# Nanobody design against a Pseudomonas acyl carrier protein

The target was a putative acyl carrier protein from Pseudomonas.

Target sequence: MDKKTTIKHWLVAYIADLVGIDQAEVAQDVPFSTFGLDSAAVIGMTGDLSDWLSTEIDPTVVYEHPTIEALATHAWEASETAAA

Starting nanobody, numbered sequentially rather than by an antibody scheme: QVQLQESGGGLVQAGDSLRLSCAASGRTVIPAAMGWFRQAPGKEREFVAGIIALDDSTHYADFVKGRFTISRDNVKNTVYLQMNSLKPEDTAVYYCAAHRKRPLYSGWGDADYWGQGTQVTVSS

In silico complex, binder last:
């Protein structure tokens, strides 16, 4: 499984657990606010993702990348740049 | 929050193979890394193998010498330890471990979650 797909799965699992819904119900192309997450929760999630990746991700990037798909793409690119 | 369940241990003869499994369950995030440790009677727990979730990179203790292989289920939080060419000195309780953050080189032993262990006994 490629790294970007792995990051998407992490985000799906994180949101499903936080909100209390099945992972199959977590759409990857909708804004995080769709799940009822406020800004603090999304910023916290981004920080946890940064720790999980061992890659610094500015939490404010969620305002530019407000979906699982967009954030995972950004996080993957960030992790590849840090490895280079 | 993460619950680890080992399986696959047992009594075997020297030269035999065993495959250990460790399923991670619970309503929690995917662990950044999972690994195996072992503890023989009268000895300290020692690292056996570890795998990183992001890229499936693997790490082995020197004593493994290619006899053991760690792998991960594609989309599940399950890891396996294939143990070939088993020796009596491999007799131990094998523990699964999981990390919320990627461990640094010597940090595998500072895992956040531990299983209860599965006994592997290798008779000559």
């Amino acid at each position: 499984m490629d790294k970007k797909t792995t990051i998407k799965h992490w985000l799906v699992a994180y949101i499903a657990d936080l909100v209390g819904i099945d992972q199959a119900e977590v759409a990857q192309d909708v804004p995080f606010s769709t799940f009822g997450l406020d800004s603090a929760a999304v910023i916290g999630m981004t920080g946890d993702l940064s720790d999980w990746l061992s890659t610094e991700i500015d939490p404010t990037v969620v305002y530019e990348h407000p979906t699982i798909e967009a954030l995972a793409t950004h996080a993957w690119e960030a992790s590849e740049t840090a490895a280079a | 929050q993460v619950q680890l369940q080992e399986s696959g241990g047992g009594l075997v003869q020297a030269g035999d193979s065993l495959r250990l499994s460790c399923a991670a369950s619970g309503r929690t995030v995917i662990p950044a890394a999972m690994g195996w440790f072992r503890q023989a009677p009268g000895k300290e727990r020692e690292f056996v193998a570890g795998i990183i979730a992001l890229d499936d990179s693997t790490h082995y203790a020197d004593f493994v010498k290619g006899r053991f292989t760690i792998s991960r289920d594609n989309v599940k939080n399950t890891v396996y330890l294939q143990m070939n060419s088993l020796k009596p000195e491999d007799t131990a309780v094998y523990y699964c471990a999981a990390h919320r953050k990627r461990p640094l080189y010597s940090g595998w032993g500072d895992a956040d979650y531990w299983g209860q262990g599965t006994q592997v006994t290798v008779s000559s």

All structures and binding outcomes here were computed, not measured.

## CDR1 and CDR2 along the target's helices

The first design changed V to F at position 29 and I to M at position 30, and scored about level with the start. In CDR1, V29 had rested against the target's Y14, whereas F29 found no stable partner. M30 gave up the target's W10 and A13, but kept its backbone hydrogen bond to W52 and packed against that ring. A new backbone bond from the binder's R102 to the target's S54 may have offset the losses. The start remained the parent.

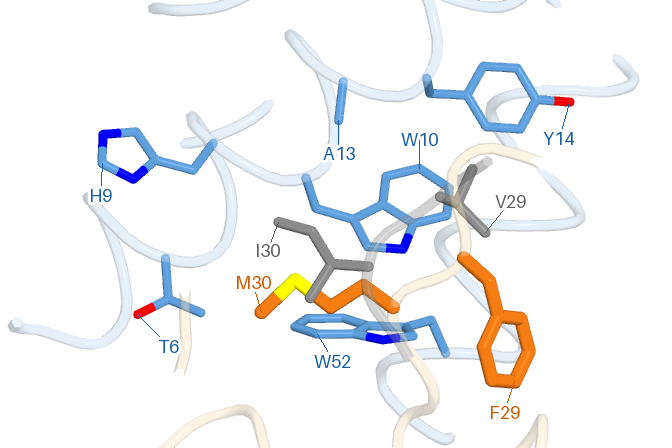
V29F and I30M near the target's W10, A13, Y14 and W52, with old side chains gray, new ones orange and target residues blue. Throughout, dashed lines are the polar contacts of just the one model drawn; some don't hold up in repeat predictions, and the text doesn't count them.

Next came T to V at position 28 and D to K at position 55, a design far inferior by the score. T28 had grazed the target's D17, and D55 its K3. The mutant could not be placed reliably, possibly because lysine brought a positive charge near K3.

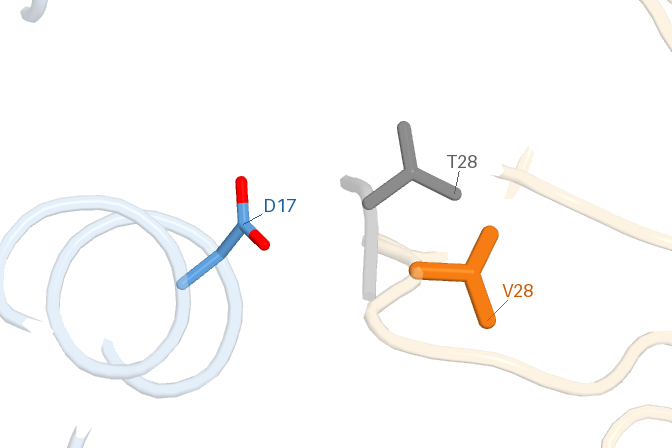
T28V beside the target's D17.

Changing A to I at position 32 and D to E at position 55 was also far inferior, with no dependable pose. A32 had sat against the target's W52, where branched isoleucine may not fit. E55 kept the negative charge near K3, though its extra length could also have mattered.

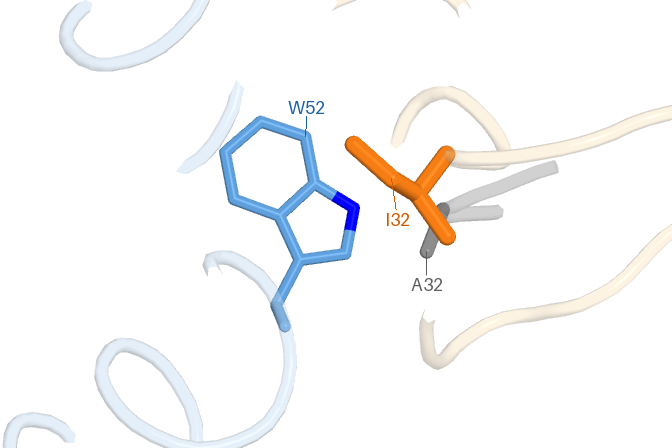
A32I beside the target's W52.

A to W at position 53, with R to K at position 100, left the score essentially unchanged. W53 packed on the target's W52, which alanine had only brushed, while K100 stayed peripheral. The binder's K101 also gained a salt bridge to the target's D51, but the added contacts brought no advantage, and neither mutation was kept.

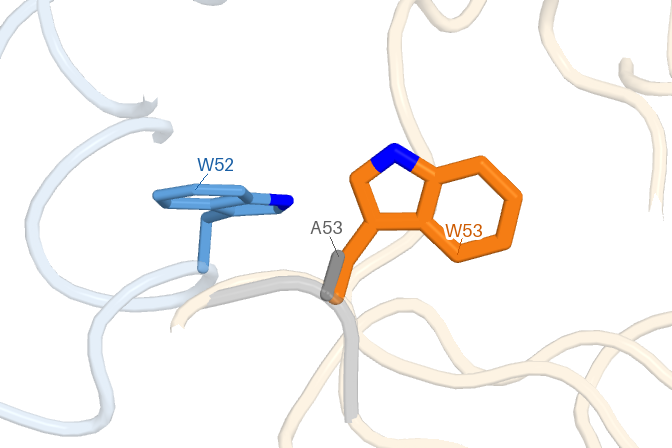
A53W beside the target's W52.

With V to I at position 29 and P to V at position 31, the design was superior by the score and became the parent. Where V29 had touched only the target's Y14, I29 covered W10, A13 and Y14 and made a backbone hydrogen bond to W10. V31 bonded through its backbone to W52, as I30 had before. Unlike proline, valine has a backbone NH, which may have helped the loop settle differently. The binder's R27 also reached the target's Y14 and D48.

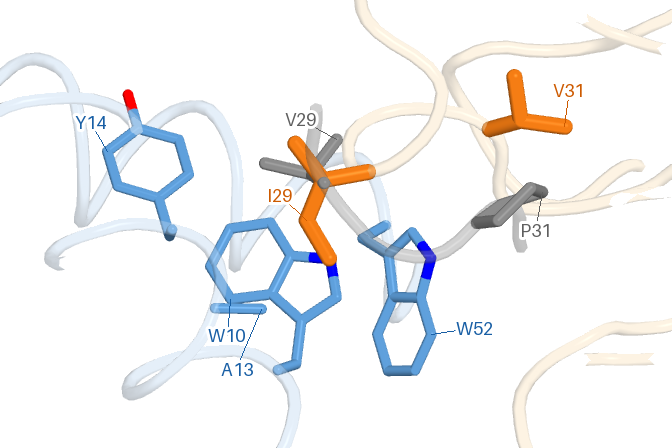
V29I and P31V with the target's W10, A13, Y14 and W52.

I back to V at position 29, plus V to L at position 31, proved far inferior to this parent. No reliable pose remained to replace the one bonded to the target's W10 and W52. Both mutations were chemically mild, suggesting that this stretch was sensitive to shape as well as hydrophobicity.

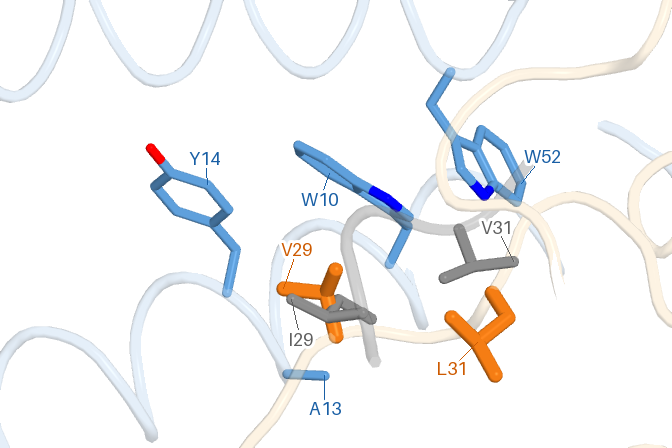
I29V and V31L with the target's W10, A13, Y14 and W52.

## The loops around the target's W52

Three mutations came together next: A to Y at position 32, L to F at position 54 and R to T at position 102. The result was far inferior, its placement uncertain. A32 had touched the target's W52, and the binder's L54 had nestled among K3, T6, W52 and L53, so aromatic rings may have crowded either site. Threonine was also probably too short to copy R102's bond to the target's L53 backbone.

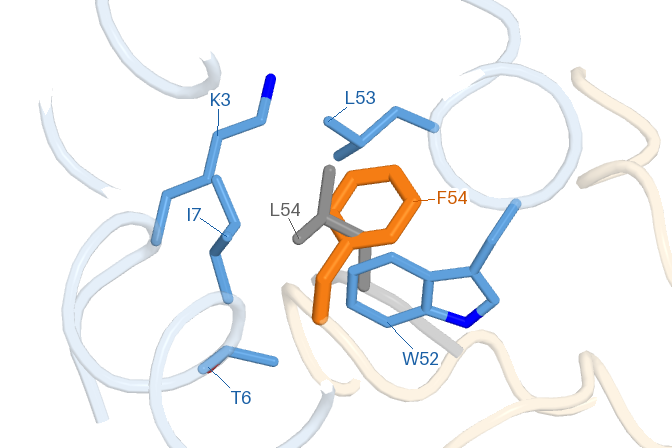
L54F among the target's K3, T6, I7, W52 and L53.

The score likewise rated R to D at position 27, with R to F at position 102, far inferior, and no credible pose emerged. R27 had paired with the target's D48, which aspartate would be expected to repel. Phenylalanine's side chain could not supply R102's hydrogen bond to the target's L53.

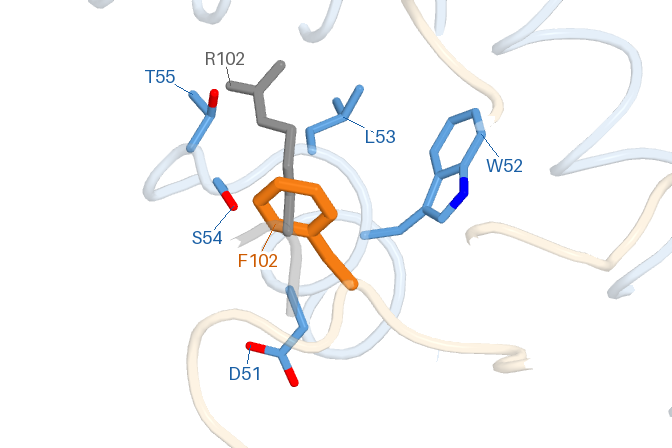
R102F beside target residues D51 through T55.

A design with I to P at position 29, V to L at position 31 and A to S at position 33 was far inferior and could not be positioned with confidence. Proline lacks a backbone NH, which may have broken position 29's bond to the target's W10. V31, bonded to W52, was lost too, while A33 had had no lasting contact.

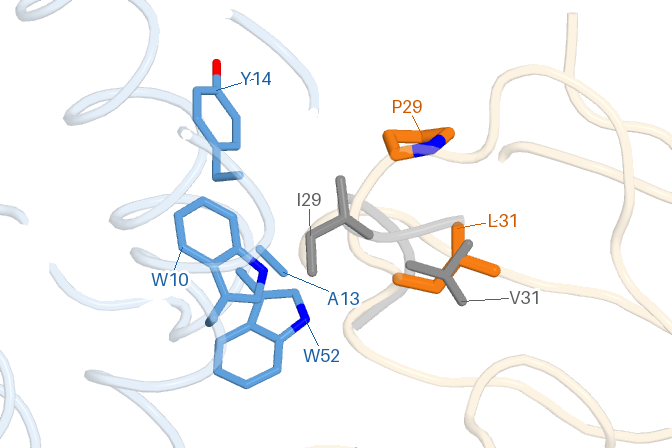
I29P and V31L laid onto the parent's pose, near the target's W10, A13, Y14 and W52.

V to F at position 31 and R to I at position 100 roughly tied with the parent, which was retained. F31 preserved the backbone bond to the target's W52, so bulk alone seems not to explain the leucine results. I100 lost arginine's salt bridge to the target's D48. The binder's I29 lost its bond to W10, but R27 switched to the target's D17 and T28 bonded to the A13 backbone, perhaps compensating.

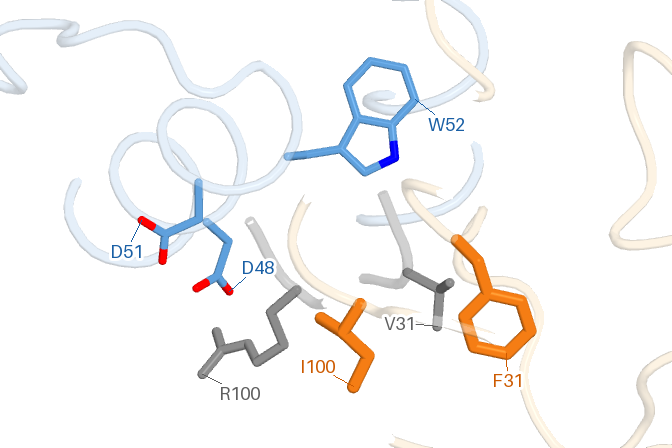
V31F and R100I with the target's D48, D51 and W52.

Far inferior by the score was the pairing of I to T at position 29 with K to N at position 101, which gave no trustworthy pose. Threonine put a polar hydroxyl where isoleucine had covered the target's W10, A13 and Y14. Asparagine removed the long, positive side chain lying against D51. Either could have been costly.

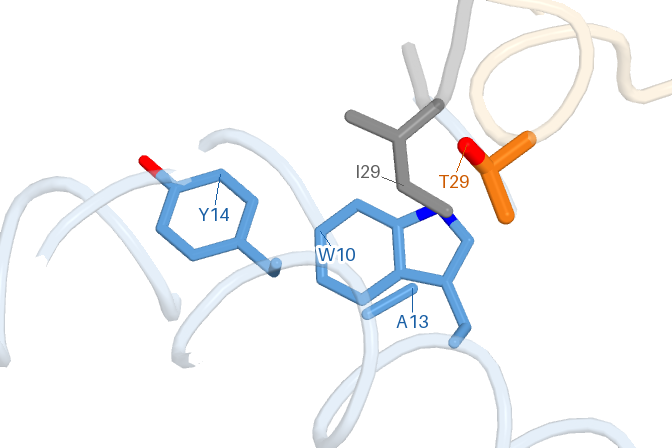
I29T with the target's W10, A13 and Y14.

## CDR3 and the target's D51 to S54

K to R at position 101 and R to D at position 102 made a superior design, and both were carried forward. R101 still lay against the target's D51 and added a salt bridge, which suits arginine's broad, charged tip. D102 lost the bond to the target's L53 but kept the backbone bond to S54, and the binder's I30 gained contact with D48. The contacts point toward R101, though it was not tested alone.

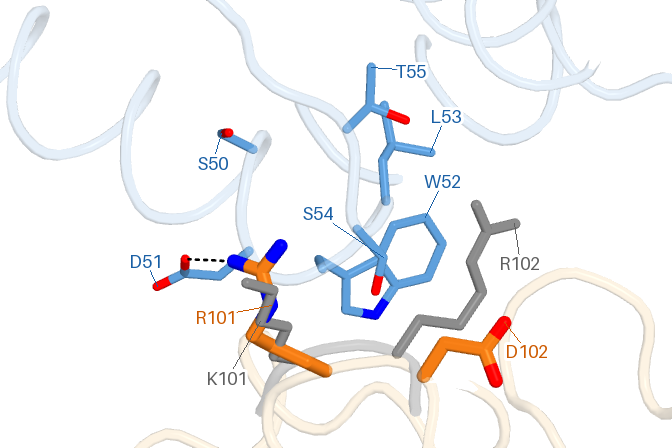
K101R and R102D along target residues S50 through T55.

The following design combined I to M at position 30, D back to R at position 102 and A to P at position 111. It was superior by the score and took over as parent. Beyond the bond to the target's S54, R102 packed on L53 and hydrogen-bonded to the backbones of L53 and W52. Arginine plausibly suited the exposed carbonyls at this helix end. M30 touched the target's D48 as isoleucine had, and P111 made no steady contact. The binder's L54 and D55 gained packing on the target's I7 and K3, respectively, while R27 and R100 lost their salt bridges to D48.

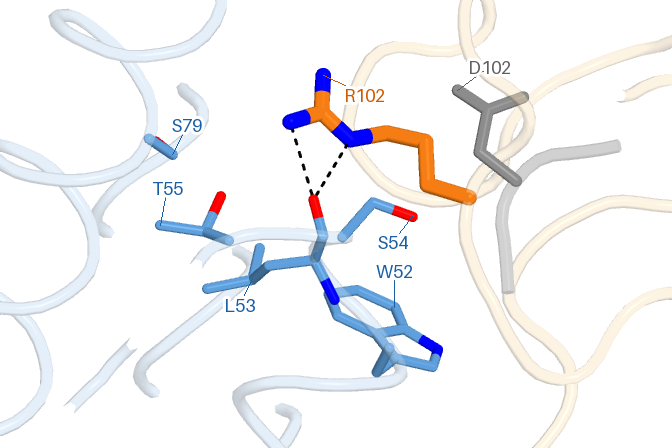
D102R with the target's W52, L53, S54, T55 and S79.

Swapping V to K at position 31 and R to L at position 101 produced a far inferior design with no convincing pose. Lysine put a charge where V31 had bonded to the target's W52, and leucine removed the positive charge beside D51.

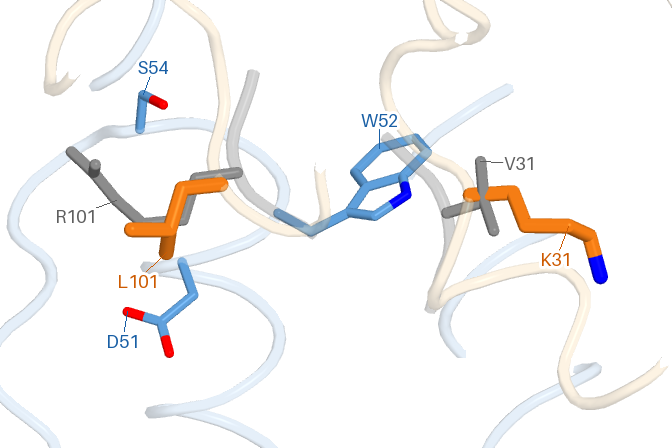
V31K and R101L laid onto the parent's pose, near the target's D51, W52 and S54.

## Packing against the target's K3, W10 and W52

L to E at position 54, with R to I at position 100, was far inferior and left the pose unresolved. R100 had only skimmed the target, and I100 had been tolerated earlier. The likelier cause was glutamate's charge entering the largely nonpolar patch that leucine filled, among the target's K3, T6, I7, W52 and L53.

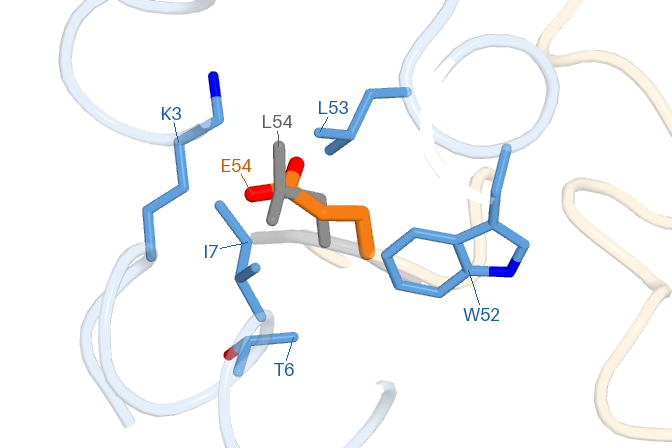
L54E among the target's K3, T6, I7, W52 and L53.

For A to G at position 53 and R to N at position 102, the score was again far inferior, though a pose survived. G53 grazed the target's T6 and W52 just as alanine had. N102 kept only the backbone bond to S54, losing arginine's hold on W52 and L53. The binder also lost D55's salt bridge to the target's K3 and L104's contact with the target's S54. Asparagine's shorter reach or glycine's flexibility may have contributed.

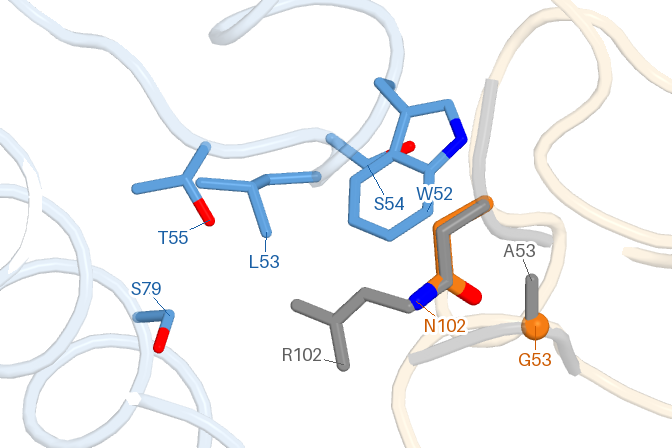
A53G and R102N with the target's W52, L53, S54, T55 and S79.

I to V at position 29, A to G at position 32 and R to K at position 100 together scored as far inferior. V29 retained isoleucine's contacts with the target's W10 and A13, and K100 remained marginal. G32, lacking alanine's methyl, nearly lost touch with W52, and the binder's D55 let go of K3. That missing methyl is a plausible but unisolated cause.

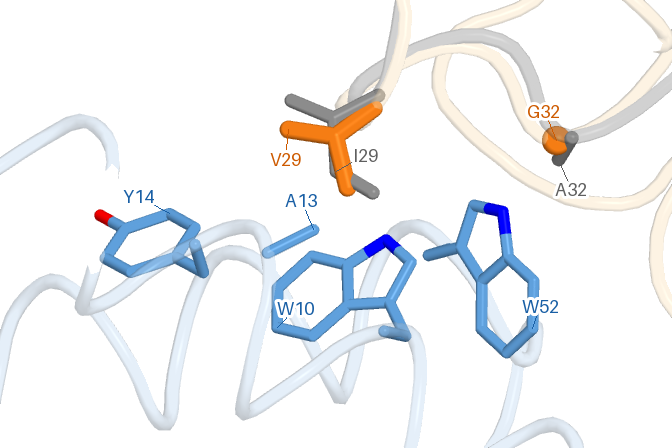
I29V and A32G with the target's W10, A13, Y14 and W52.

## What this target wants from a binder

The best design carried I29, M30, V31, R101 and P111, with the original R102 restored. It was far superior to the start by the score, and its predicted interface was confident.

Final sequence: QVQLQESGGGLVQAGDSLRLSCAASGRTIMVAAMGWFRQAPGKEREFVAGIIALDDSTHYADFVKGRFTISRDNVKNTVYLQMNSLKPEDTAVYYCAAHRRRPLYSGWGDPDYWGQGTQVTVSS

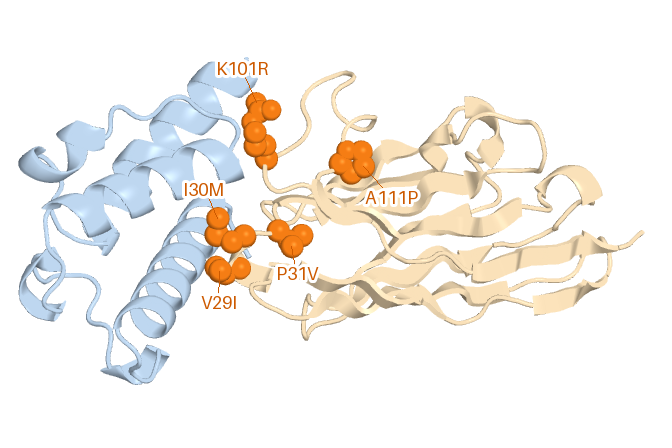
The final complex, with the target pale blue, the binder pale orange and side chains that differ from the start as orange spheres.

The predictions favored a binder built around the target's W52, with small alanine at position 32 against it, leucine at 54 in the neighboring nonpolar patch, and a backbone hydrogen bond from 31, preferably valine. Isoleucine at 29 suited the target's W10 and A13. Around this core they favored complementary charges: the binder's R27 near the target's D17, D55 near K3 and R101 against D51. Arginine at 102 gave the fullest contact with the target's W52 to S54, although aspartate was tolerated.

The predictions argued against enlarging or shrinking A32, putting a ring or charge at 54, placing proline or a polar residue at 29, using leucine or lysine at 31, reversing the charge at 27 or 55, and removing it at 101. Because every design carried several mutations, these preferences remain inferences.